Designing a minibinder against a DUF86 domain-containing protein

The target, a DUF86 domain-containing protein from Candidatus Woesearchaeota: MKKVHINDKNANSIIKLAYDIIMGLVRAKMLLDGYHATGQGAHEAEVSYFRLLGLKEADVQFADQLRYFRNGMLYYGTIMDKEYARKVLNFLNDKYPLLKEMTKTKR

The starting design, a 74-residue minibinder: MDDEALLVSLVAGYIGDPPRLQLRAGADPEEVAAEVSSLFSLFSEVVDQDSEEYRRVQREFESFMEEVERRRRQ

A model of the two together, with the target as the first chain:
Amino acid sequence: MKKVHINDKNANSIIKLAYDIIMGLVRAKMLLDGYHATGQGAHEAEVSYFRLLGLKEADVQFADQLRYFRNGMLYYGTIMDKEYARKVLNFLNDKYPLLKEMTKTKR
Amino acid sequence: MDDEALLVSLVAGYIGDPPRLQLRAGADPEEVAAEVSSLFSLFSEVVDQDSEEYRRVQREFESFMEEVERRRRQ
Repeated sequence: MKKVHINDKNANSIIKLAYDIIMGLVRAKMLLDGYHATGQGAHEAEVSYFRLLGLKEADVQFADQLRYFRNGMLYYGTIMDKEYARKVLNFLNDKYPLLKEMTKTKR
Repeated sequence: MDDEALLVSLVAGYIGDPPRLQLRAGADPEEVAAEVSSLFSLFSEVVDQDSEEYRRVQREFESFMEEVERRRRQ
């Protein structure tokens, strides 16, 4: 039975996957709060919203760095390593309960 | 901590809930579908496609894509 091992070959895929989950959760929260961002400018709005959710500045800075490197992977062929991929996955795991809770319907 | 189990849990939990909330809240179905398809494609690159864990996530993905198709036709 084959298990996932973070390595340099799959690092970029893991980073992109984690980024997509993080921003999808933020986007869901934005929509629930009445922000109807569509298409243009959405990624900048999502990162800015990270700050409005009350996350610590260090967390906001990490999310912004992650967006920067994700753009590097998409547009410039940047290749990240397994150490960064593990860092990103740990960041997602650490923030996931908070972000998931925020997407539950408010009264 | 098993990296595969963590990744599967995060992806399965995501596909099962937030994209559907986005659709109900008025998000563009084409944009949401593209994002979830990209996410599933990335998941397929890092998890064994013969595993039960992959099939579980695949079922969640397929269920979601059916919901998107229904919304497109309305």

The site is largely helical. The target offers a nonpolar surface that includes Leu17, Ile21, Leu25, Leu89, Leu92 and Tyr96, along with the positive charges of Lys16, Arg27, Arg86 and Lys100. The binder meets it mainly through its first three helices. The effect of each substitution, like every structure described, is inferred by computation rather than measured. Each round modifies the best design so far, called the parent.

Round 1. Here L7F and Y14F are examined together, and predicted binding is diminished. In binder helix 1, Leu7 rests on target Leu17, whereas Phe7 meets Val4 and Leu89. Binder Tyr14 packs against target Ile21, Gly24 and Leu25 and makes a backbone hydrogen bond to Tyr96; Phe14 keeps only Ile21. The bulkier residue at position 7 may unseat the helix. The parent stays.

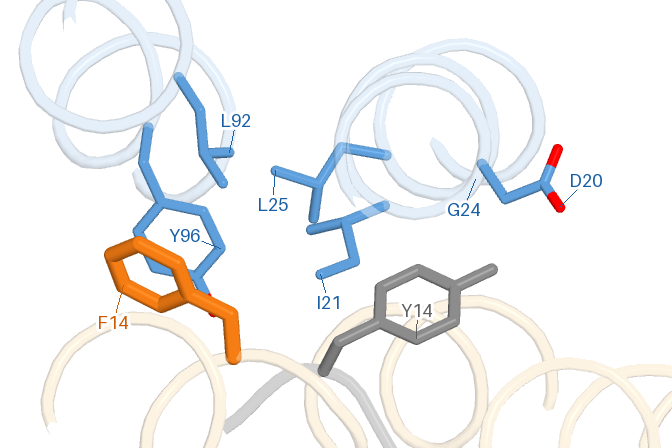
Y14F, with the old side chain in gray, the new in orange, and target residues including Ile21, Gly24, Leu25 and Tyr96 in blue. Each close-up shows one of several predicted models, with close polar atoms joined by dashes; the description keeps to bonds found in a majority of the models.

Round 2. According to the prediction, E4A with Y14F makes the binder no better or worse at holding the target. Binder Ala4 touches target Lys3 and Val4 as Glu4 does. Phe14 again lacks the bond to target Tyr96 but now keeps Ile21, Gly24 and Leu25. The hydroxyl appears dispensable, which casts suspicion on L7F in round 1. Neither substitution is kept.

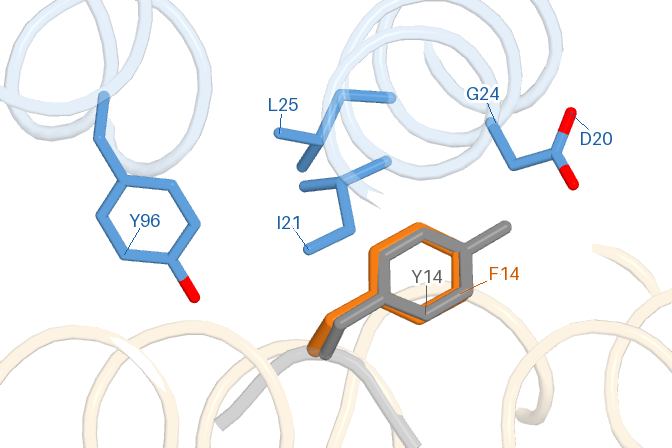
Y14F beside target Ile21, Gly24, Leu25 and Tyr96.

Round 3. The G13L, V46F variant shows a loss in predicted binding relative to the parent. Binder Leu13 packs on target Tyr96, and its backbone hydrogen bond goes there instead of to Lys100. In helix 3, Phe46 adds target Val4 and Ser13 to the Asn10 and Ile14 touched by Val46, but binder Glu45 loses its hydrogen bond to Ser13. The extra packing may not repay the disturbed polar contacts, and the variant is dropped.

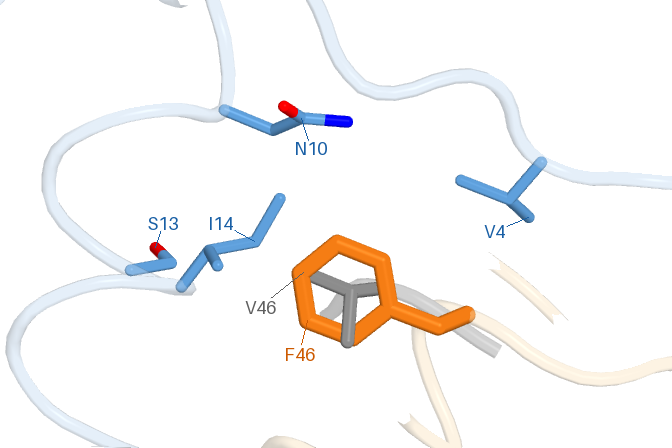
V46F among target Val4, Asn10, Ser13 and Ile14.

Round 4. Should the binder carry S38N and D48F, its predicted affinity will fall sharply. In the parent, Ser38 of helix 3 grazes target Asp20, and the loop residue Asp48 lies against target Lys2. An aromatic ring may suit that lysine less well than an acid does, but the variant cannot be placed reliably, so the cause remains open. Both are discarded.

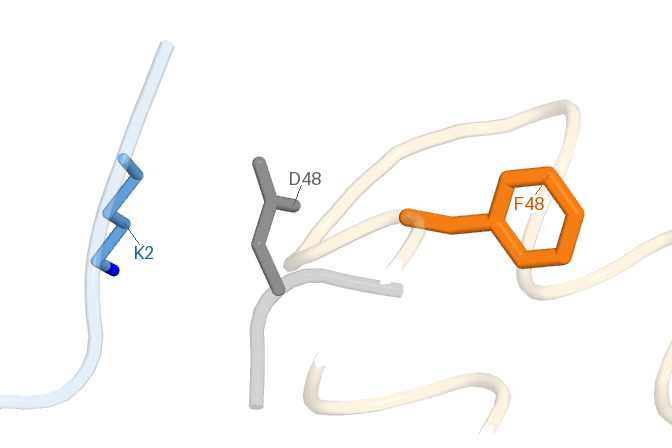
D48F near target Lys2, with the variant laid onto the parent's pose.

Round 5. Here E35G and F43I are examined, and predicted binding is greatly diminished. In binder helix 3, Glu35 forms a salt bridge with target Arg27, and Phe43 just reaches target Leu17. Glycine removes the bridge and, like the β-branched isoleucine, may weaken the helix. With no dependable model of the complex, neither can be singled out. The parent stays.

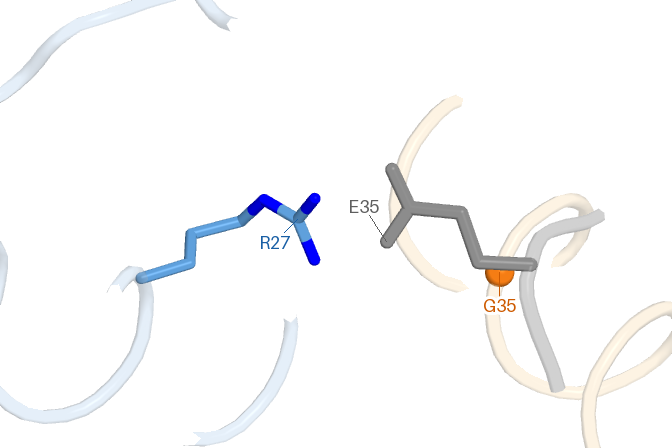
E35G near target Arg27, with the variant laid onto the parent's pose.

Round 6. With L6A and E31S, the binder is predicted to hold the target about as well as before. Binder Leu6 packs on target Leu89 and Asn93, while Ala6 only brushes Asn93. Binder Glu31 skims target Thr38, and Ser31 finds no lasting partner. Neither side chain seems essential here, though a new backbone hydrogen bond from binder Leu10 to target Tyr96 may compensate. The pair is not kept.

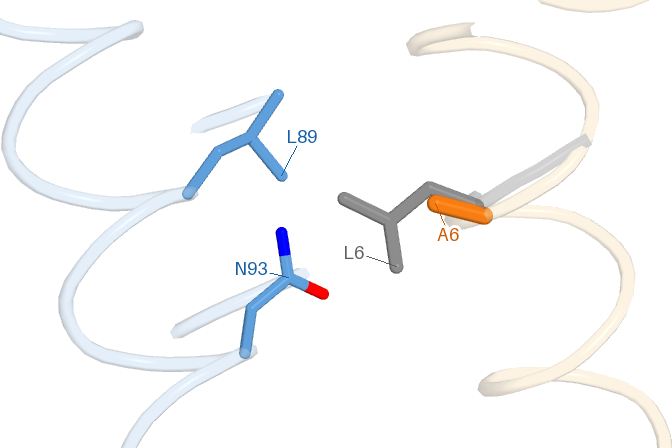
L6A beside target Leu89 and Asn93.

Round 7. For Y14W with L42Y, the result is a large loss in predicted binding. Binder Tyr14 lies over target Ile21, Gly24 and Leu25, and binder Leu42 against target Ser13, Lys16 and Leu17. Both replacements add bulk where the helices already meet, so crowding is plausible, but no trustworthy arrangement emerges to confirm it. The parent is retained.

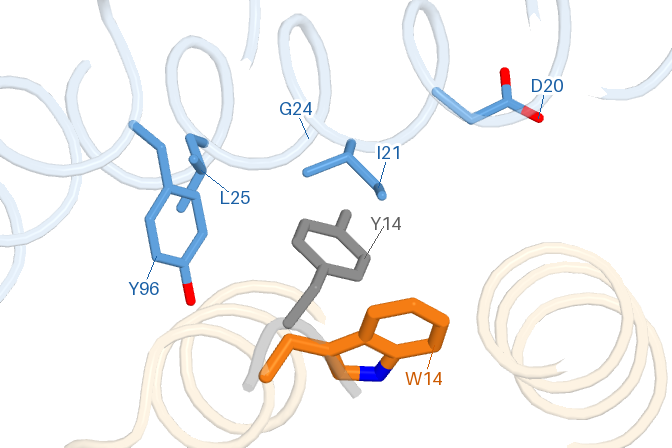
Y14W beside target Ile21, Gly24, Leu25 and Tyr96.

Round 8. Should the binder carry E35R and E66R, its predicted affinity will rise. Binder Arg35 gives up the salt bridge from Glu35 to target Arg27 and packs against that arginine despite their like charges. Position 66, in helix 4, has no lasting target contact before or after. Arginines can stack, but these contacts do not explain the gain. The variant becomes the parent.

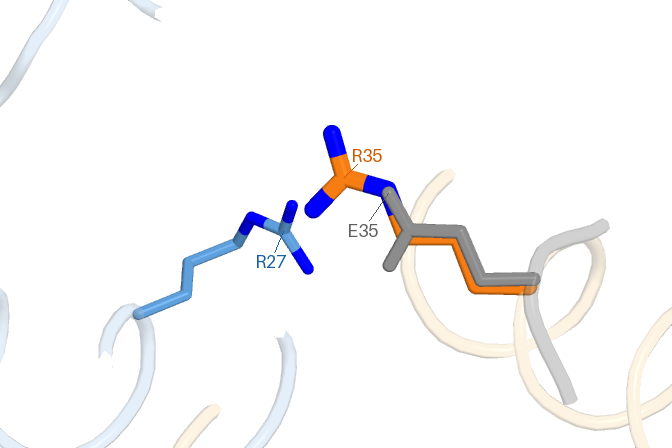
E35R beside target Arg27.

Round 9. Here L7F is examined with V46T, and predicted binding is diminished. Binder Leu7, which now only grazes target Leu89, gives way to a ring touching Ile14, Leu17 and Leu89. Binder Val46 packs on target Val4 and Ile14, but the more polar Thr46 scarcely reaches Val4. Binder Val11 also loses target Leu17. Either substitution could be responsible, although Phe7 has now accompanied two losses. Neither is kept.

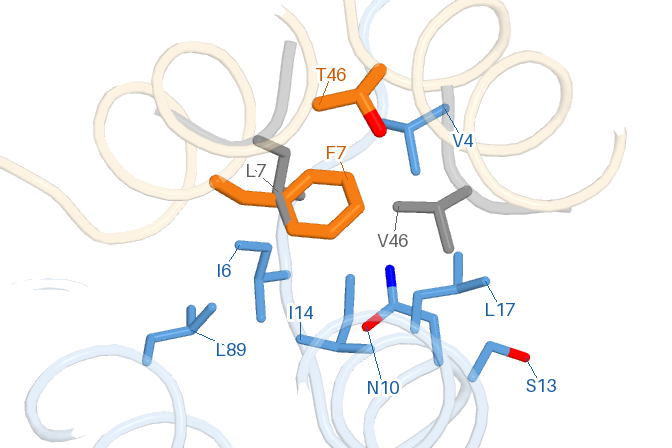
L7F and V46T with target Val4, Ile14, Leu17 and Leu89.

Round 10. According to the prediction, G13D with L42T makes the binder better at holding the target. Where binder Gly13 offers only a backbone hydrogen bond to target Lys100, Asp13 forms a salt bridge with it, and also packs on and hydrogen-bonds to Tyr96. The smaller Thr42 keeps the contacts of Leu42 with target Ser13, Lys16 and Leu17, while binder Ser38 gains a hydrogen bond to Lys16. Either change may contribute, and both pass into the new parent.

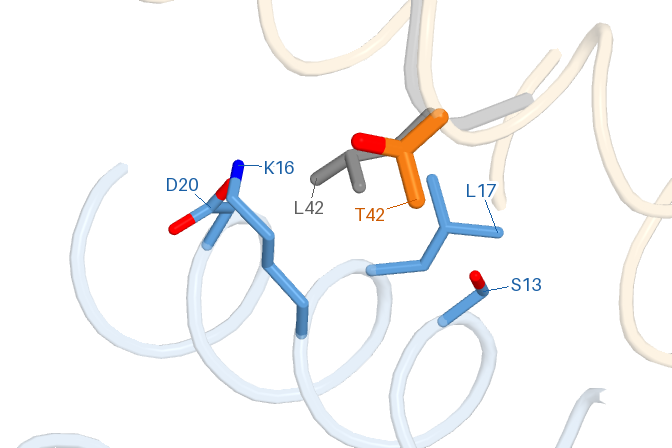
L42T beside target Ser13, Lys16, Leu17 and Asp20.

Round 11. The L10H, D13N variant gives a loss in predicted binding. Binder His10 retains the packing of Leu10 on target Leu92, Asn93 and Tyr96 and adds a hydrogen bond to Asn93. Neutral Asn13 gives up the salt bridge and hydrogen bond of Asp13, only brushing target Lys100 and Tyr96. The missing charge, or a polar ring on a largely nonpolar patch, could account for this. The parent stays.

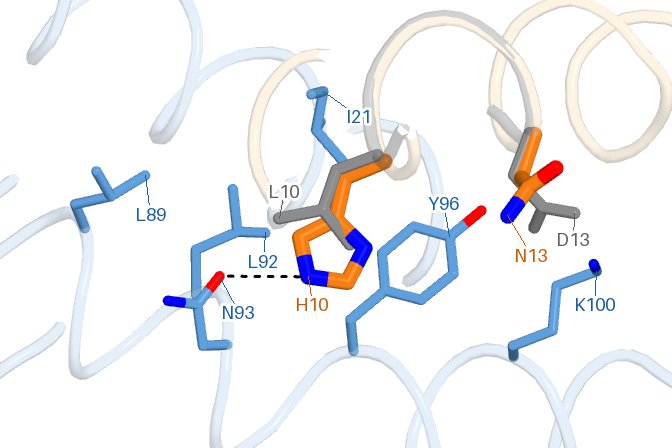
L10H and D13N with target Leu92, Asn93, Tyr96 and Lys100.

Round 12. Should the binder carry Y14E and A27D, its predicted affinity will fall steeply. Binder Glu14 keeps target Ile21 and Leu25, loses Gly24, hydrogen-bonds to Tyr96 and bridges to Lys100, while binder Asp13 loses its own bridge there. In a binder loop, Ala27 grazes target Leu31; Asp27 packs on it and pairs with Arg27. The new salt bridges may not offset placing charges against nonpolar side chains. Both are discarded.

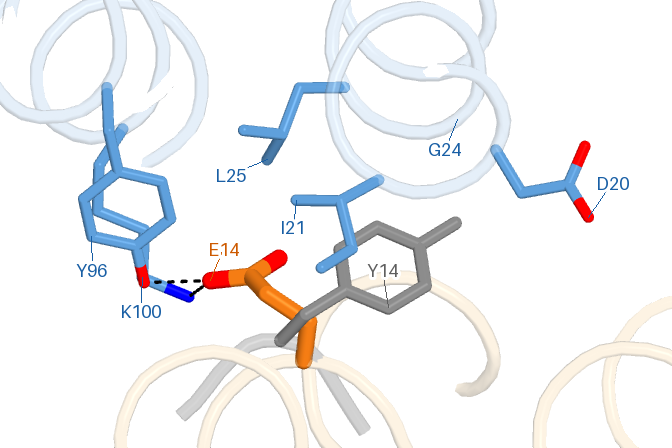
Y14E with target Ile21, Gly24, Leu25, Tyr96 and Lys100.

Round 13. Here D3E and E4L are examined, and predicted binding is essentially unaffected. Binder Glu3 preserves the contact of Asp3 with target Ile6 and its salt bridge to Arg86, though it leaves Leu89. Leu4 still packs on target Lys3 and Val4 but lacks the hydrogen bond from Glu4 to the Val4 backbone. That bond appears expendable. The parent is retained.

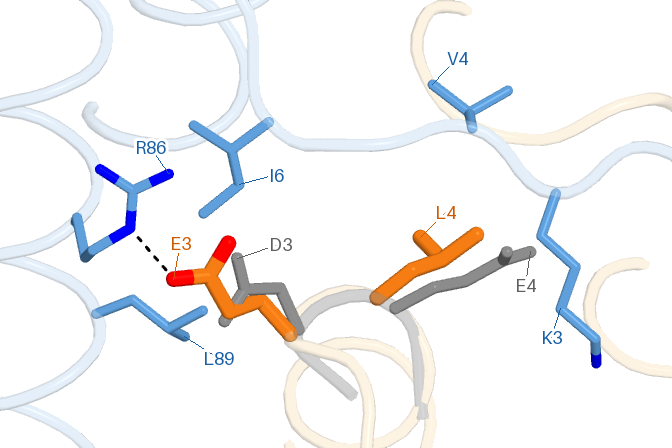
D3E and E4L with target Lys3, Val4, Ile6, Arg86 and Leu89.

Round 14. According to the prediction, E4K with F43K makes the binder far worse at holding the target. In the parent, Glu4 lies against target Lys3 and Val4, and Phe43 packs on target Leu17. Lysine would bring like charges together at the first site and charge a nonpolar contact at the second. The variant's placement is too uncertain to test either idea, and it is dropped.

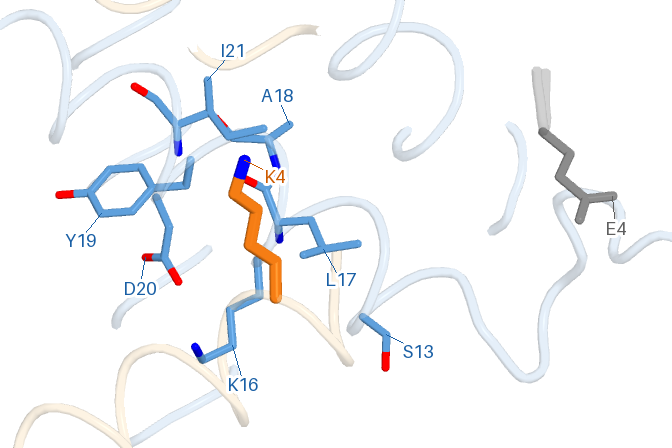
E4K with target Ser13, Lys16, Leu17 and Asp20, the variant laid onto the parent's pose.

Round 15. For D3W with A27L, the outcome is a large loss in predicted binding. Binder Trp3 keeps none of the contacts of Asp3 with target Ile6, Arg86 and Leu89, and Leu27 loses the light touch of Ala27 on target Leu31. The binder shifts, and its Tyr14 parts from target Leu25 and Tyr96. Removing the acid may release an anchor for helix 1, though A27L could contribute. The parent stays.

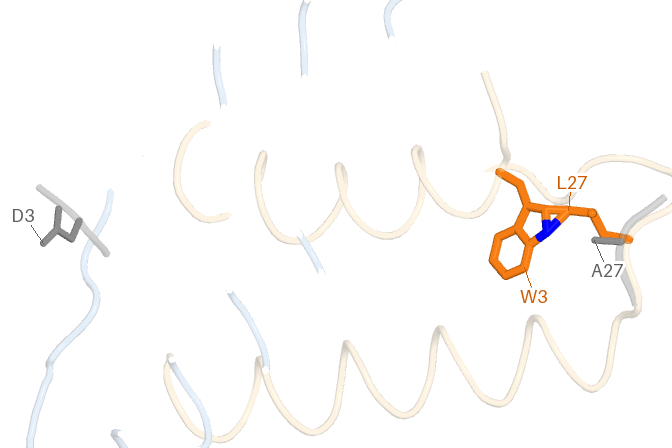
D3W and A27L, with the parent laid onto the new pose and no target residue close enough to draw.

Round 16. Should the binder carry D2I and E4K, its predicted affinity will fall. Binder Asp2, just before helix 1, forms a salt bridge with target Lys3; Ile2 instead packs on target Ile6 and Leu89. Binder Asp3 loses both of those partners and its bridge to Arg86, so the isoleucine may displace it. Lys4 retains only the packing of Glu4 on target Val4. Neither is kept.

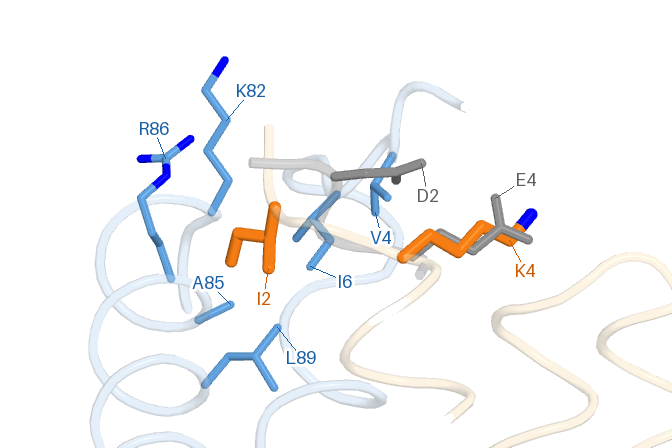
D2I and E4K near target Val4, Ile6, Arg86 and Leu89, with the parent laid onto the new pose.

Round 17. Here E4M and V47Y are examined, and predicted binding is enhanced. Binder Met4 trades the Lys3 contact and hydrogen bond of Glu4 for packing on target His5, while keeping Val4. In the loop, Val47 grazes target Val4 and Tyr47 grazes Lys3. Farther away, binder Glu31 bridges to target Arg27, and binder Arg35 to target Glu46. The flexible methionine may fit well, but the modest local changes leave the gain partly unexplained. This variant becomes the parent.

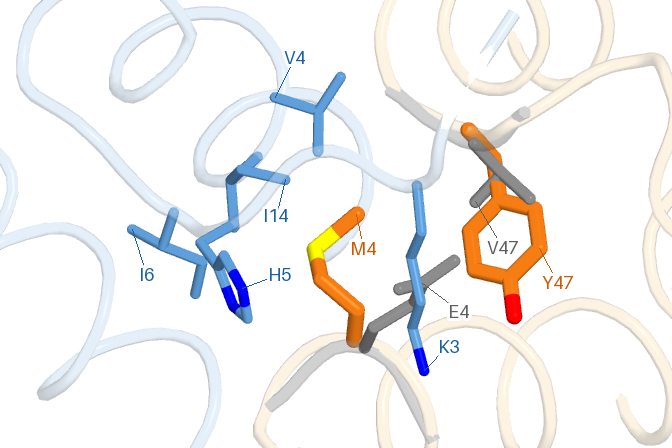
E4M and V47Y with target Lys3, Val4 and His5.

Round 18. With D3E and V11T, the binder is predicted to be much worse at holding the target. Binder Glu3 loses the contacts of Asp3 with target Ile6, Arg86 and Leu89. Val11 brushes target Ile21, and Thr11 brushes Ile21 and Leu17, as the whole binder shifts. Since Glu3 is tolerated in round 13, the cause may be the polar threonine or the altered surroundings of position 3. The parent stays.

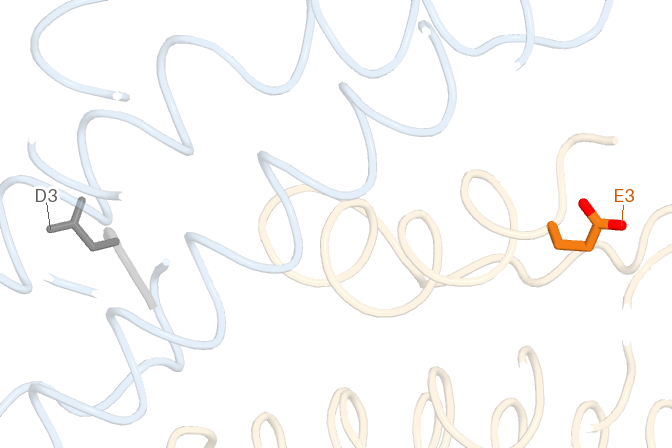
D3E, with the parent laid onto the new pose and no target residue close enough to draw.

Round 19. The D3G, R35I variant shows a large loss in predicted binding. Glycine removes the binder side chain that bridges to target Arg86 and packs on Ile6 and Leu89. Isoleucine cannot reproduce the bridge from binder Arg35 to target Glu46. Either could matter, but no reliable complex is obtained to distinguish them. Both are discarded.

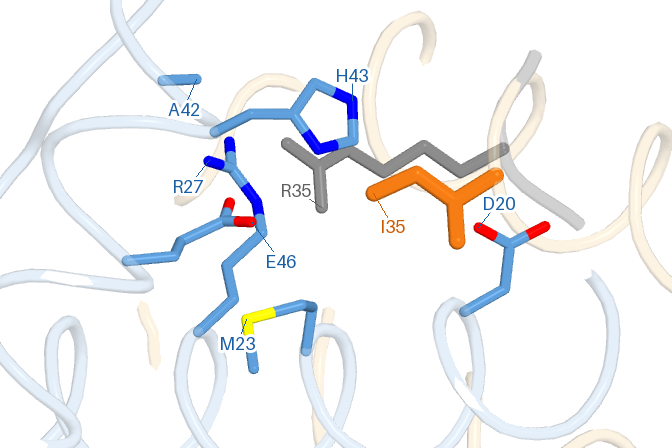
R35I near target Arg27 and Glu46, with the variant laid onto the parent's pose.

The best design is that of round 17, which carries E4M, G13D, E35R, L42T, V47Y and E66R. It has a confidently modelled interface and is predicted to bind far better than the start.

Its sequence: MDDMALLVSLVADYIGDPPRLQLRAGADPEEVAARVSSLFSTFSEVYDQDSEEYRRVQREFESFMREVERRRRQ

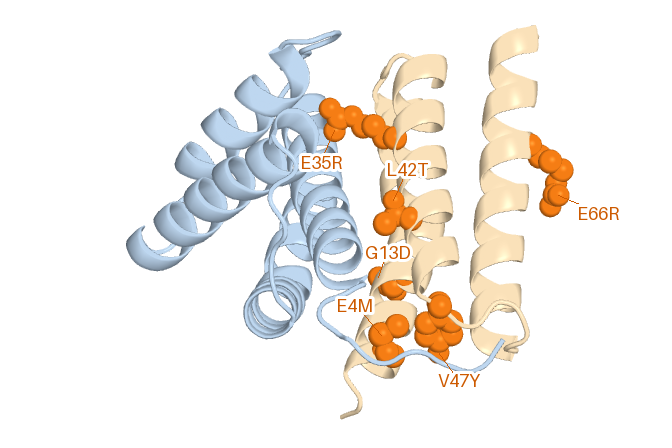
The final complex, with the target in pale blue, the binder in pale orange and the side chains that differ from the start as orange spheres.

The predictions favor a nonpolar center bordered by paired charges, although every substitution is tested with a partner and individual credit is uncertain. On binder helix 1, they favor leucines at 7 and 10 against target Leu17, Leu89, Leu92 and Tyr96, and tyrosine or perhaps phenylalanine at 14 over target Ile21, Gly24 and Leu25. Aspartates at binder positions 3 and 13 meet target Arg86 and Lys100. Position 4 accepts uncharged side chains, with methionine in the best design.

Binder Gln22, unchanged throughout, hydrogen-bonds to target Gly24 and Arg27. On helix 3, the favored design pairs Glu31 with target Arg27 and Arg35 with target Glu46, places Thr42 and Phe43 on target Leu17, and sets Val46 on target Ile14.

The predictions argue against added bulk at binder positions 7, 14, 42 and 46, charges at 14 or 43, lysine at 4, and removal of the acid at 3 or 13. New contacts are a poor guide by themselves, since several variants gain them while losing established ones and are predicted to bind less well.